Student: The target is immediate-early protein ICP-18 from Frog virus 3.

Target sequence: MRMIQAYLCDSVSGEPYTCKGDLCEIPFNRNFTIDLVNLSVSTEFQVKITMTPHHDLGTFVVEPKNVFSIKRAVKGDAAFKVERAAGWLPDTPQVLTLFVYERLNPVEWHSECMYENLETDGGTVIVPGEATGQRFGTATEVPTMFLFKRMFVVKGV

Starting minibinder: MKEREKIYLLFEPDLKDKNGKPYYRVYVFQDNKKPITVDVPEEKFDEFAKELAKKTGAIIFIFRLSKDEDEEFGLEKIIKN

The two are predicted to dock like this:
């Protein structure tokens, strides 16, 4: 059981999508959020989120006993949204990957920023949705220790 | 198409007040609002959560906090109204 958990939630109903293993079926043309829940009373986590093939959506810090609902990538203002790919493309799901790190006692550290353009390889795409207005602050860089990787295989329905 | 409000209740279990009565320390997260902390008697927590859902119309997520991974923790309940 992991002390930081992630849920994909429908932006309209607020309900988490039910996933079977890693597979999460999300209605087409719906905005969704990535909700990070830190259940630890003491551990701060750092979560890097990517989308297939290699798009960096940002790196997010979740304080102990806290919730972070991510409504957009760090760059841009558009919500996450599932759309049908063009009809000639195969129906291939997209993969959201969360790289989870424990943040260690603070020591000054240089920040790292990575980005890439979005690409698709199948019938399900995650694209910019409607503008969210969400703003992000900056976090002090600290040493981290990699803990685990969590994947969501996103398929439109 | 109005988005439904989400409220997260993260609660610390295994606390007792000065009289030895068990209670939860509940961290309440609402979108676009400053988080608050409320101490709720353990026996009244279910009613607290149901009343909150009724008054706000929100979907309520209830999570148990833990001091370490070997303890019971996680998603307890979702309340929809």

All structures and binding outcomes here are predicted by computation, and none is measured.

What do the binder mutations glutamate 3 to lysine and leucine 10 to valine do in the first trial?

Tutor: Predicted binding is greatly reduced, so the starting design remains the template. Binder Glu3 originally touches target Ser11, while Leu10, in the binder's first strand, rests against target Val37, Lys65, Asn66 and Val67. Valine may be too short for that patch, but the mutant cannot be placed reliably, leaving the cause open.

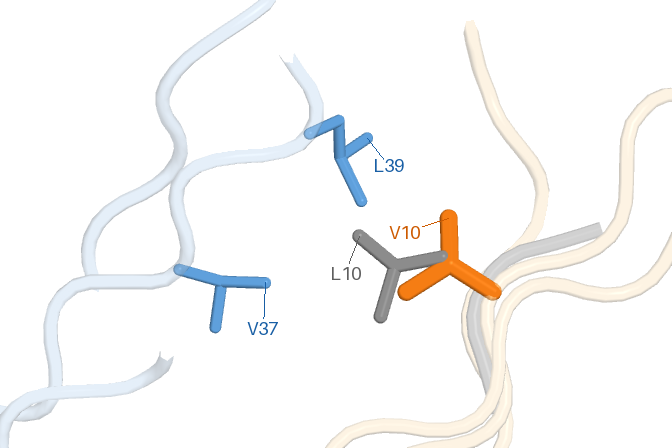
Leucine 10 to valine near target Val37 and Leu39, with the old binder overlaid on the new pose (old side chain gray, new orange, target blue). Throughout, dashed lines are the polar contacts of just the one model drawn; some don't hold up in repeat predictions, and the text doesn't count them.

Student: What about glutamate 3 to tryptophan with tyrosine 8 to isoleucine?

Tutor: Predicted binding is essentially unchanged, and the template stays. Binder Ile8 still meets target Val37 and Val67 but has no hydroxyl to hydrogen-bond with Asp35. The pose shifts, and the large tryptophan reaches target Thr33, Lys71 and Thr132, perhaps compensating.

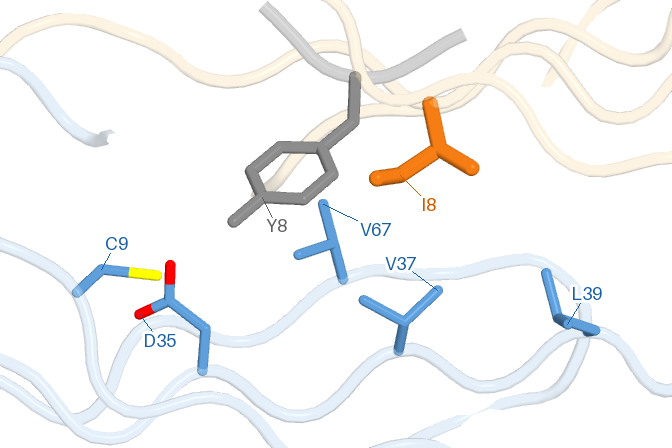
Tyrosine 8 to isoleucine beside target Asp35, Val37 and Val67.

Student: And glutamate 3 to leucine, lysine 6 to leucine and phenylalanine 29 to glutamine?

Tutor: This design is predicted to bind worse. In the first strand, binder Lys6 forms a salt bridge with target Asp35 and a hydrogen bond with Thr33, and leucine can make neither. That loss may outweigh the new hydrogen bonds from binder Gln29 to target Asn66 and the Val67 backbone.

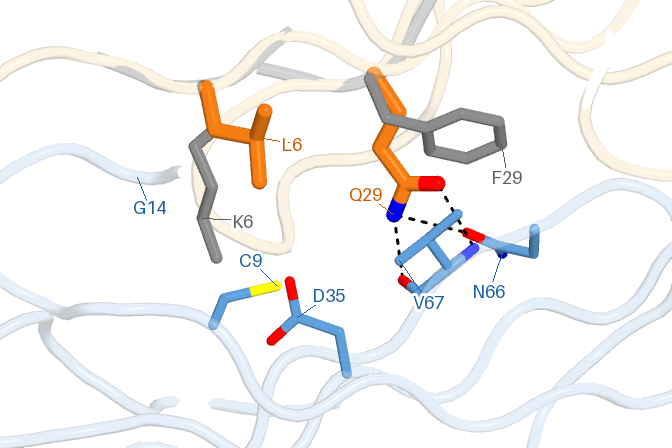
Phenylalanine 29 to glutamine and lysine 6 to leucine near target Asp35, Asn66 and Val67, with the old binder overlaid.

Student: How do asparagine 32 to glycine, proline 35 to lysine and serine 66 to alanine fare?

Tutor: Predicted binding is improved, and all three loop mutations enter the template. Binder Ala66 keeps the hydrogen bonds to target Leu39 and Val41, which use only backbone atoms. Binder Gly32 merely grazes the target and Lys35 has no lasting contact, though binder Glu12 now meets target Lys65. These contacts explain little; altered loop flexibility may contribute.

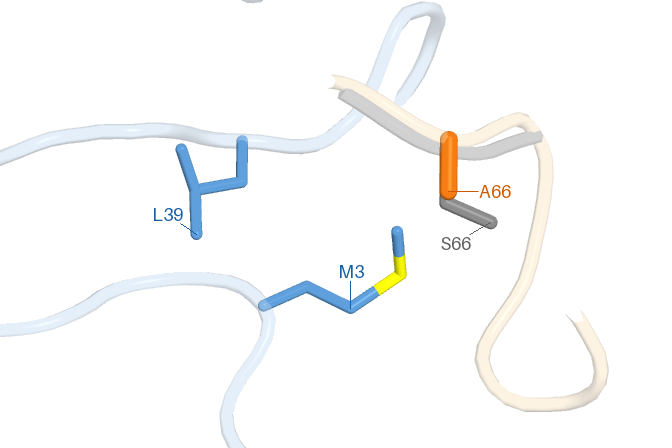
Serine 66 to alanine beside target Met3 and Leu39.

Student: What follows from lysine 6 to serine, arginine 64 to isoleucine and aspartate 68 to tyrosine?

Tutor: The result is far inferior by the score. Short, uncharged Ser6 on the binder loses lysine's contacts with target Gly14, Thr33 and Asp35. Binder positions 64 and 68 hardly engage the target before or after, making the missing lysine the likeliest cause.

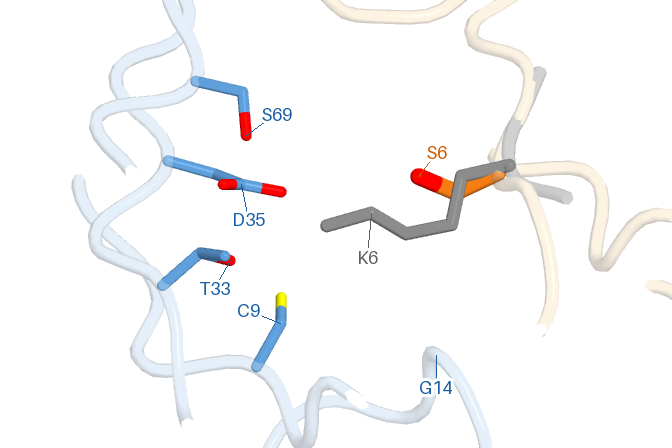
Lysine 6 to serine near target Gly14, Thr33 and Asp35.

Student: What about aspartate 68 to leucine, glycine 74 to phenylalanine and leucine 75 to serine?

Tutor: Predicted binding is reduced. Binder Phe74 settles against target Gln5, but the serine gives up leucine's faint contact with target Gln5 and Tyr7, and binder Glu12 loses target Val41 and Lys65. Replacing a flexible loop glycine and a hydrophobic strand residue might also strain the binder's fold.

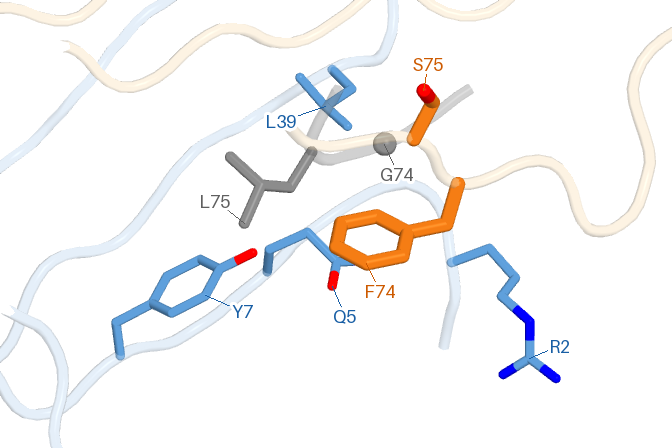
Glycine 74 to phenylalanine and leucine 75 to serine near target Gln5 and Tyr7.

Student: And lysine 6 to arginine with isoleucine 59 to leucine?

Tutor: The pair is predicted to bind slightly better, and both are carried forward. Binder Arg6 preserves the bonds to target Thr33 and Asp35, while binder Leu59, in the fifth strand, lies against target Gly14 and Glu15 as isoleucine does. Arginine's broad charged tip suits a carboxylate, but the unchanged contacts do not explain the small gain.

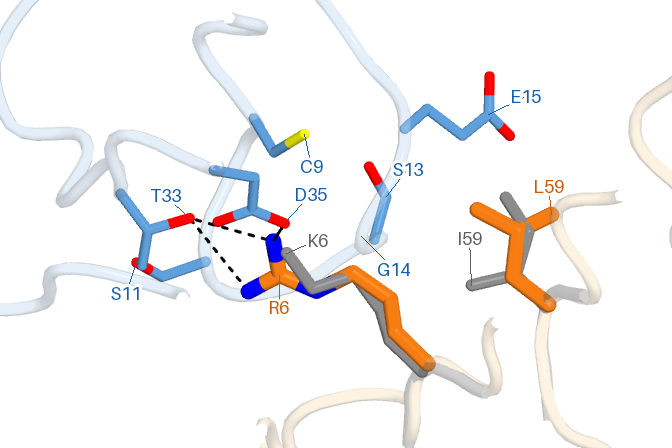
Lysine 6 to arginine and isoleucine 59 to leucine with target Gly14, Glu15, Thr33 and Asp35.

Student: What happens with methionine 1 to phenylalanine, phenylalanine 29 to tyrosine and lysine 67 to glutamine?

Tutor: This design is superior by the score and becomes the template. The binder's loop residue Gln67 stays against target Val41, and its amide adds a hydrogen bond to Ser42. Binder Tyr29 keeps target Val67 but leaves Asn66, and binder Phe1 loses methionine's contact with target Val12. Elsewhere, binder Asp31 pairs with target Lys71, and binder Lys35 bonds to the backbone of target Lys65. The added polar contacts plausibly help, though no single mutation can take the credit.

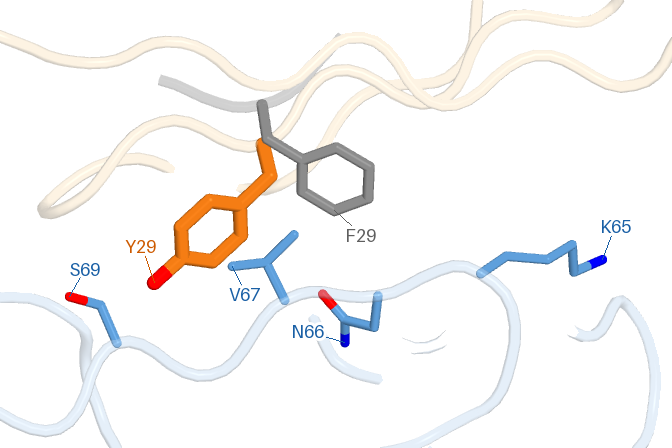
Phenylalanine 29 to tyrosine beside target Lys65, Asn66 and Val67.

Student: How about glutamate 3 to lysine, arginine 6 to lysine and glutamine 67 to lysine?

Tutor: Predicted binding is about the same, so the template is kept. Binder Lys6 retains the salt bridge to target Asp35, suggesting that either positive side chain serves. The hydrogen bonds to target Thr33 and Ser42 disappear, and binder Lys3 approaches the similarly charged target Lys71, with little net effect.

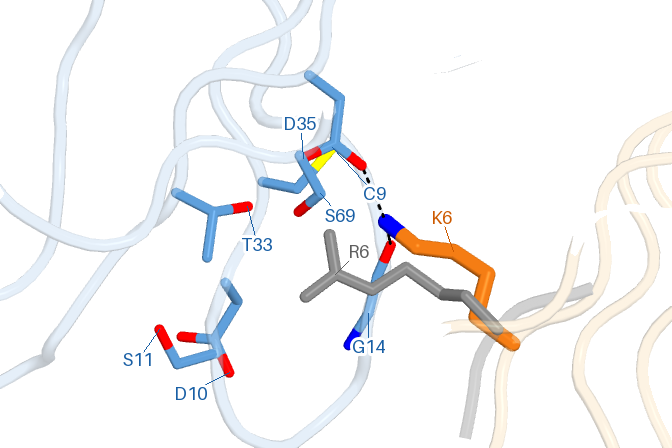
Arginine 6 to lysine near target Gly14, Thr33 and Asp35.

Student: What do tyrosine 27 to glutamine and tyrosine 29 to phenylalanine do?

Tutor: They reduce predicted binding. In the third strand, binder Tyr27 both lies against target Lys65 and hydrogen-bonds to it, whereas glutamine only brushes it. Binder Phe29 touches target Lys65 and Asn66 as well as Val67, yet the Asp31 salt bridge and Lys35 hydrogen bond from the binder vanish. Either mutation could be responsible.

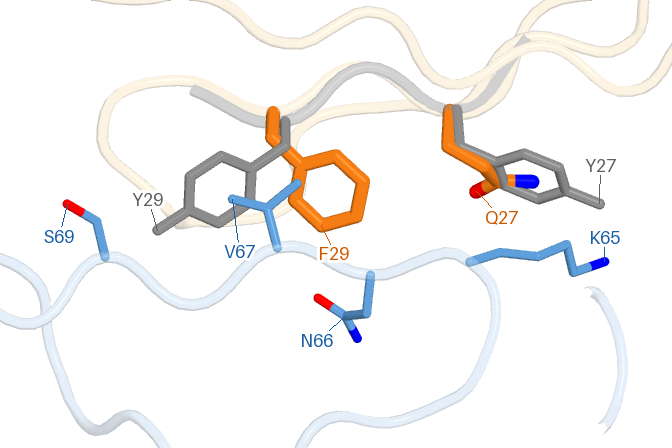
Tyrosine 29 to phenylalanine and tyrosine 27 to glutamine beside target Lys65, Asn66 and Val67.

Student: And valine 28 to isoleucine, tyrosine 29 to lysine and phenylalanine 73 to alanine?

Tutor: This variant is predicted to bind far worse, and its position on the target is uncertain. In the template, the binder's loop residue Phe73 covers target Met1, Arg2, Met3 and Leu39, which alanine is too small to do. The lysine also replaces a ring resting on target Val67 with a charge. Both plausibly cost hydrophobic contact.

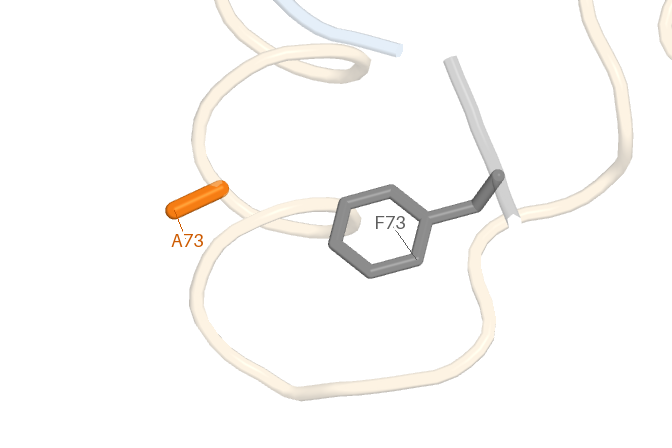
Phenylalanine 73 to alanine, with the old binder overlaid on the new pose.

Student: What about arginine 6 to leucine, tyrosine 8 to leucine and alanine 66 to isoleucine?

Tutor: Predicted binding is sharply reduced, with no trustworthy complex to inspect. Binder Arg6 and Tyr8 both bond to target Asp35, so two leucines would strip that carboxylate of its partners. Branched isoleucine might also disturb the backbone pairing with target Leu39 and Val41.

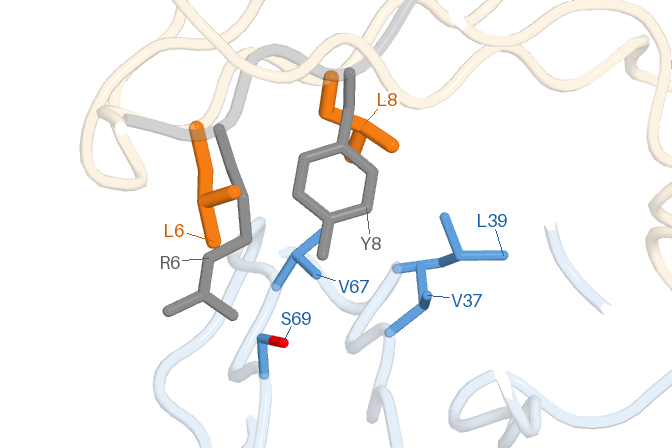
Arginine 6 to leucine and tyrosine 8 to leucine near target Val37, Leu39 and Val67, with the old binder overlaid.

Student: How does glutamate 12 to tryptophan with aspartate 31 to methionine compare?

Tutor: It is roughly level by the score, and neither mutation is kept. Binder Trp12 touches target Val41 just as glutamate does. Binder Met31 trades the salt bridge with target Lys71 for packing against Ser69 and Lys71. Binder Glu3 now pairs with that lysine, which may offset the loss.

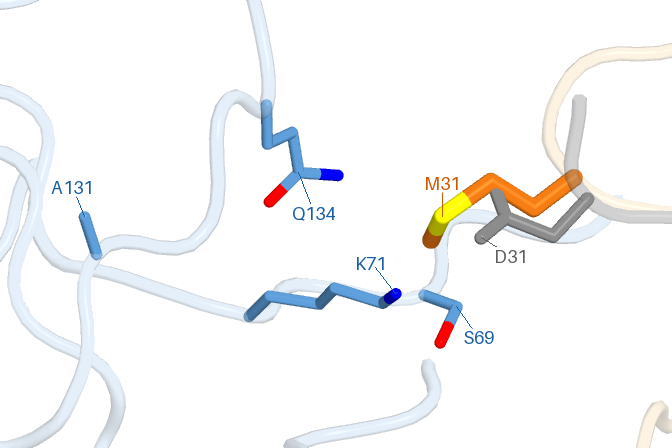
Aspartate 31 to methionine beside target Ser69 and Lys71.

Student: And leucine 10 to glutamate, aspartate 31 to glutamine and glutamate 69 to methionine?

Tutor: Predicted binding is much reduced. Binder Glu10 gains a salt bridge to target Lys65 but gives up leucine's packing across Lys65, Asn66 and Val67, suggesting that this patch prefers a nonpolar partner. The pose also shifts, with binder Gln31 meeting target Phe68 and Ser69 in place of Lys71, and binder position 69 losing target Met3.

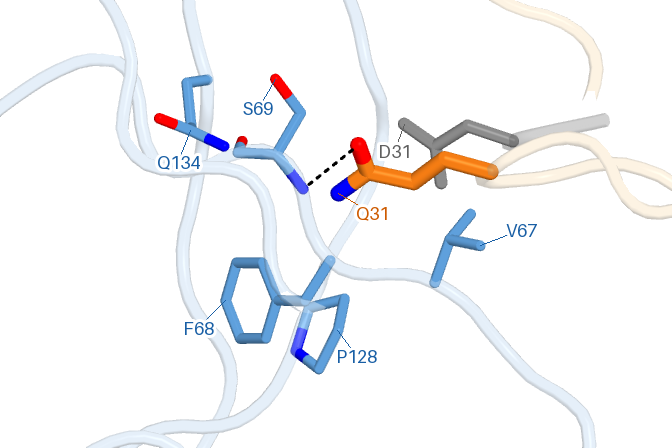
Aspartate 31 to glutamine near target Phe68 and Ser69, with the old binder overlaid.

Student: What comes of arginine 6 to lysine, glycine 32 to aspartate and glutamate 76 to glutamine?

Tutor: The design is inferior by the score. Binder Lys6 keeps the salt bridge to target Asp35, but binder Tyr8 loses its packing against target Asp35 and Val37, and binder Asp31 parts from target Lys71. Since lysine is tolerated in an earlier trial, the other mutations may act indirectly, although neither makes a lasting target contact.

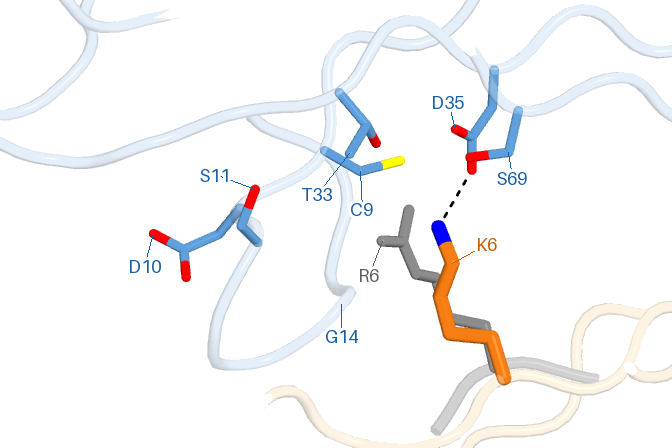
Arginine 6 to lysine with target Gly14, Thr33 and Asp35.

Student: What about arginine 6 to histidine, glutamate 69 to valine and leucine 75 to methionine?

Tutor: That combination is predicted to bind much worse. Histidine, shorter and mostly neutral, offers target Asp35 a hydrogen bond in place of the salt bridge and no longer bonds to Thr33. Binder Val69 scarcely reaches target Met3, while binder Met75 gains packing against target Tyr7. The lost positive charge is again a reasonable suspect.

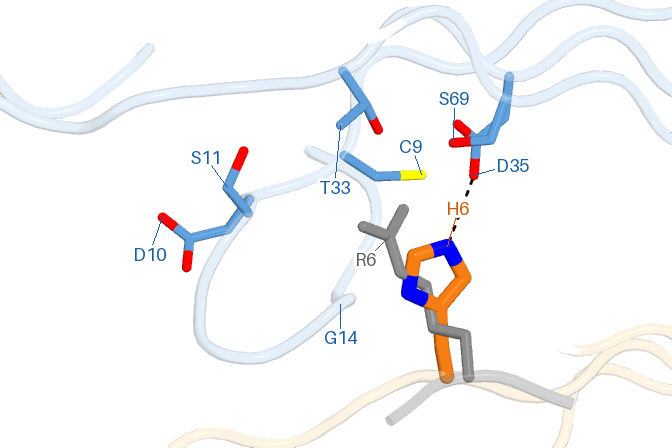
Arginine 6 to histidine near target Gly14, Thr33 and Asp35.

Student: And lysine 2 to tyrosine, tyrosine 27 to aspartate and leucine 59 to lysine?

Tutor: Predicted binding is greatly reduced. Binder Lys59 forms a salt bridge with target Glu15 but leaves Gly14, and the short aspartate hardly reaches target Lys65 despite its opposite charge. Binder Arg4 also loses its backbone hydrogen bond to target Val12. Matching charges apparently cannot replace the lost fit.

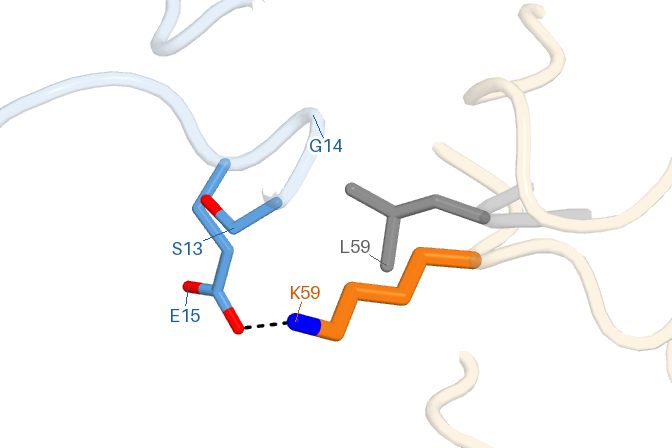
Leucine 59 to lysine beside target Ser13, Gly14 and Glu15.

Student: How do leucine 65 to arginine, glutamine 67 to tryptophan and phenylalanine 73 to isoleucine fare?

Tutor: They are far inferior by the score, and no dependable pose emerges. Binder Leu65 normally lies against target Leu39 and Lys65, where arginine would bring a charge beside both a hydrophobic residue and another positive one. Isoleucine may also cover less of the target's N-terminal patch than phenylalanine does.

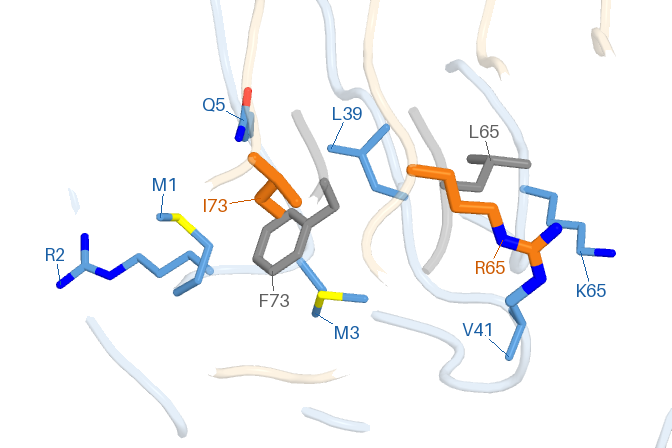
Phenylalanine 73 to isoleucine and leucine 65 to arginine near target Met3, Leu39 and Lys65.

Student: What about tyrosine 8 to methionine, leucine 59 to tyrosine and phenylalanine 73 to glutamate?

Tutor: This design is predicted to bind far worse. Binder Glu73 keeps target Leu39 and makes a backbone hydrogen bond to Gln5, but abandons Met1, Arg2 and Met3. Binder Met8 loses the hydrogen bond to target Asp35, while binder Tyr59 gains one to target Glu15. Every trial replacing binder Phe73 fares very poorly, suggesting that its ring matters, though none isolates it.

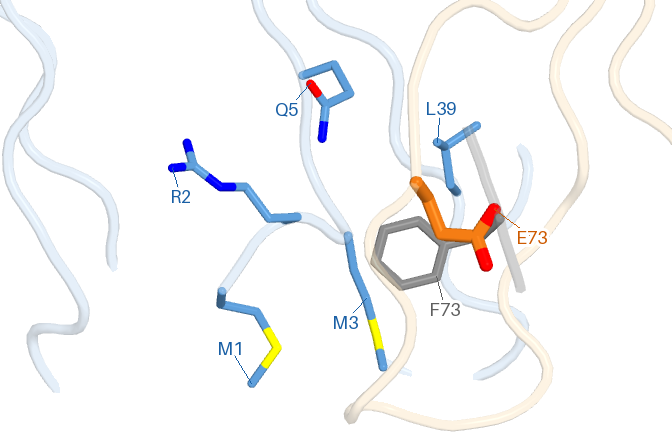
Phenylalanine 73 to glutamate with target Met1, Arg2, Met3, Gln5 and Leu39.

Student: Which design is best overall?

Tutor: The template from the eighth trial, which is predicted to bind far better than the start and has a confidently modelled interface. Its new residues are Phe1, Arg6, Tyr29, Gly32, Lys35, Leu59, Ala66 and Gln67.

Final sequence: FKERERIYLLFEPDLKDKNGKPYYRVYVYQDGKKKITVDVPEEKFDEFAKELAKKTGALIFIFRLAQDEDEEFGLEKIIKN

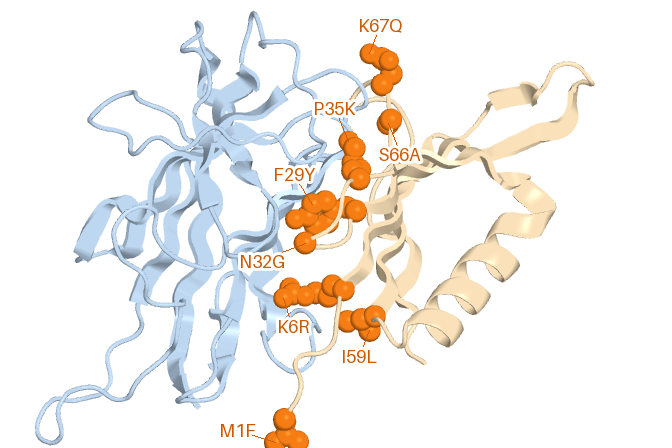
The final complex, with the target pale blue, the binder pale orange and side chains that differ from the start as orange spheres.

Student: What does this target want from a binder?

Tutor: The mutations come in groups, so each preference is an inference. The predictions favor arginine or lysine at binder position 6 to pair with target Asp35. They also favor broad packing, with binder Leu10 and an aromatic ring at 29 against target Val67, binder Tyr27 along target Lys65, binder Leu65 on target Leu39, and binder Phe73 over the target's N-terminal residues.

Backbone hydrogen bonds join binder position 4 to target Val12, and a small residue at 66 to target Leu39 and Val41. Binder Phe61, Phe63 and Ile78 add hydrophobic contact but are never varied. Binder positions 3, 12 and 31 appear more forgiving, and position 8 accepts isoleucine in one combination.

The predictions disfavor a neutral residue at binder position 6, shorter side chains at 27 or 73, and charges at the packing positions 10, 29, 59, 65 and 73, even where a new salt bridge forms.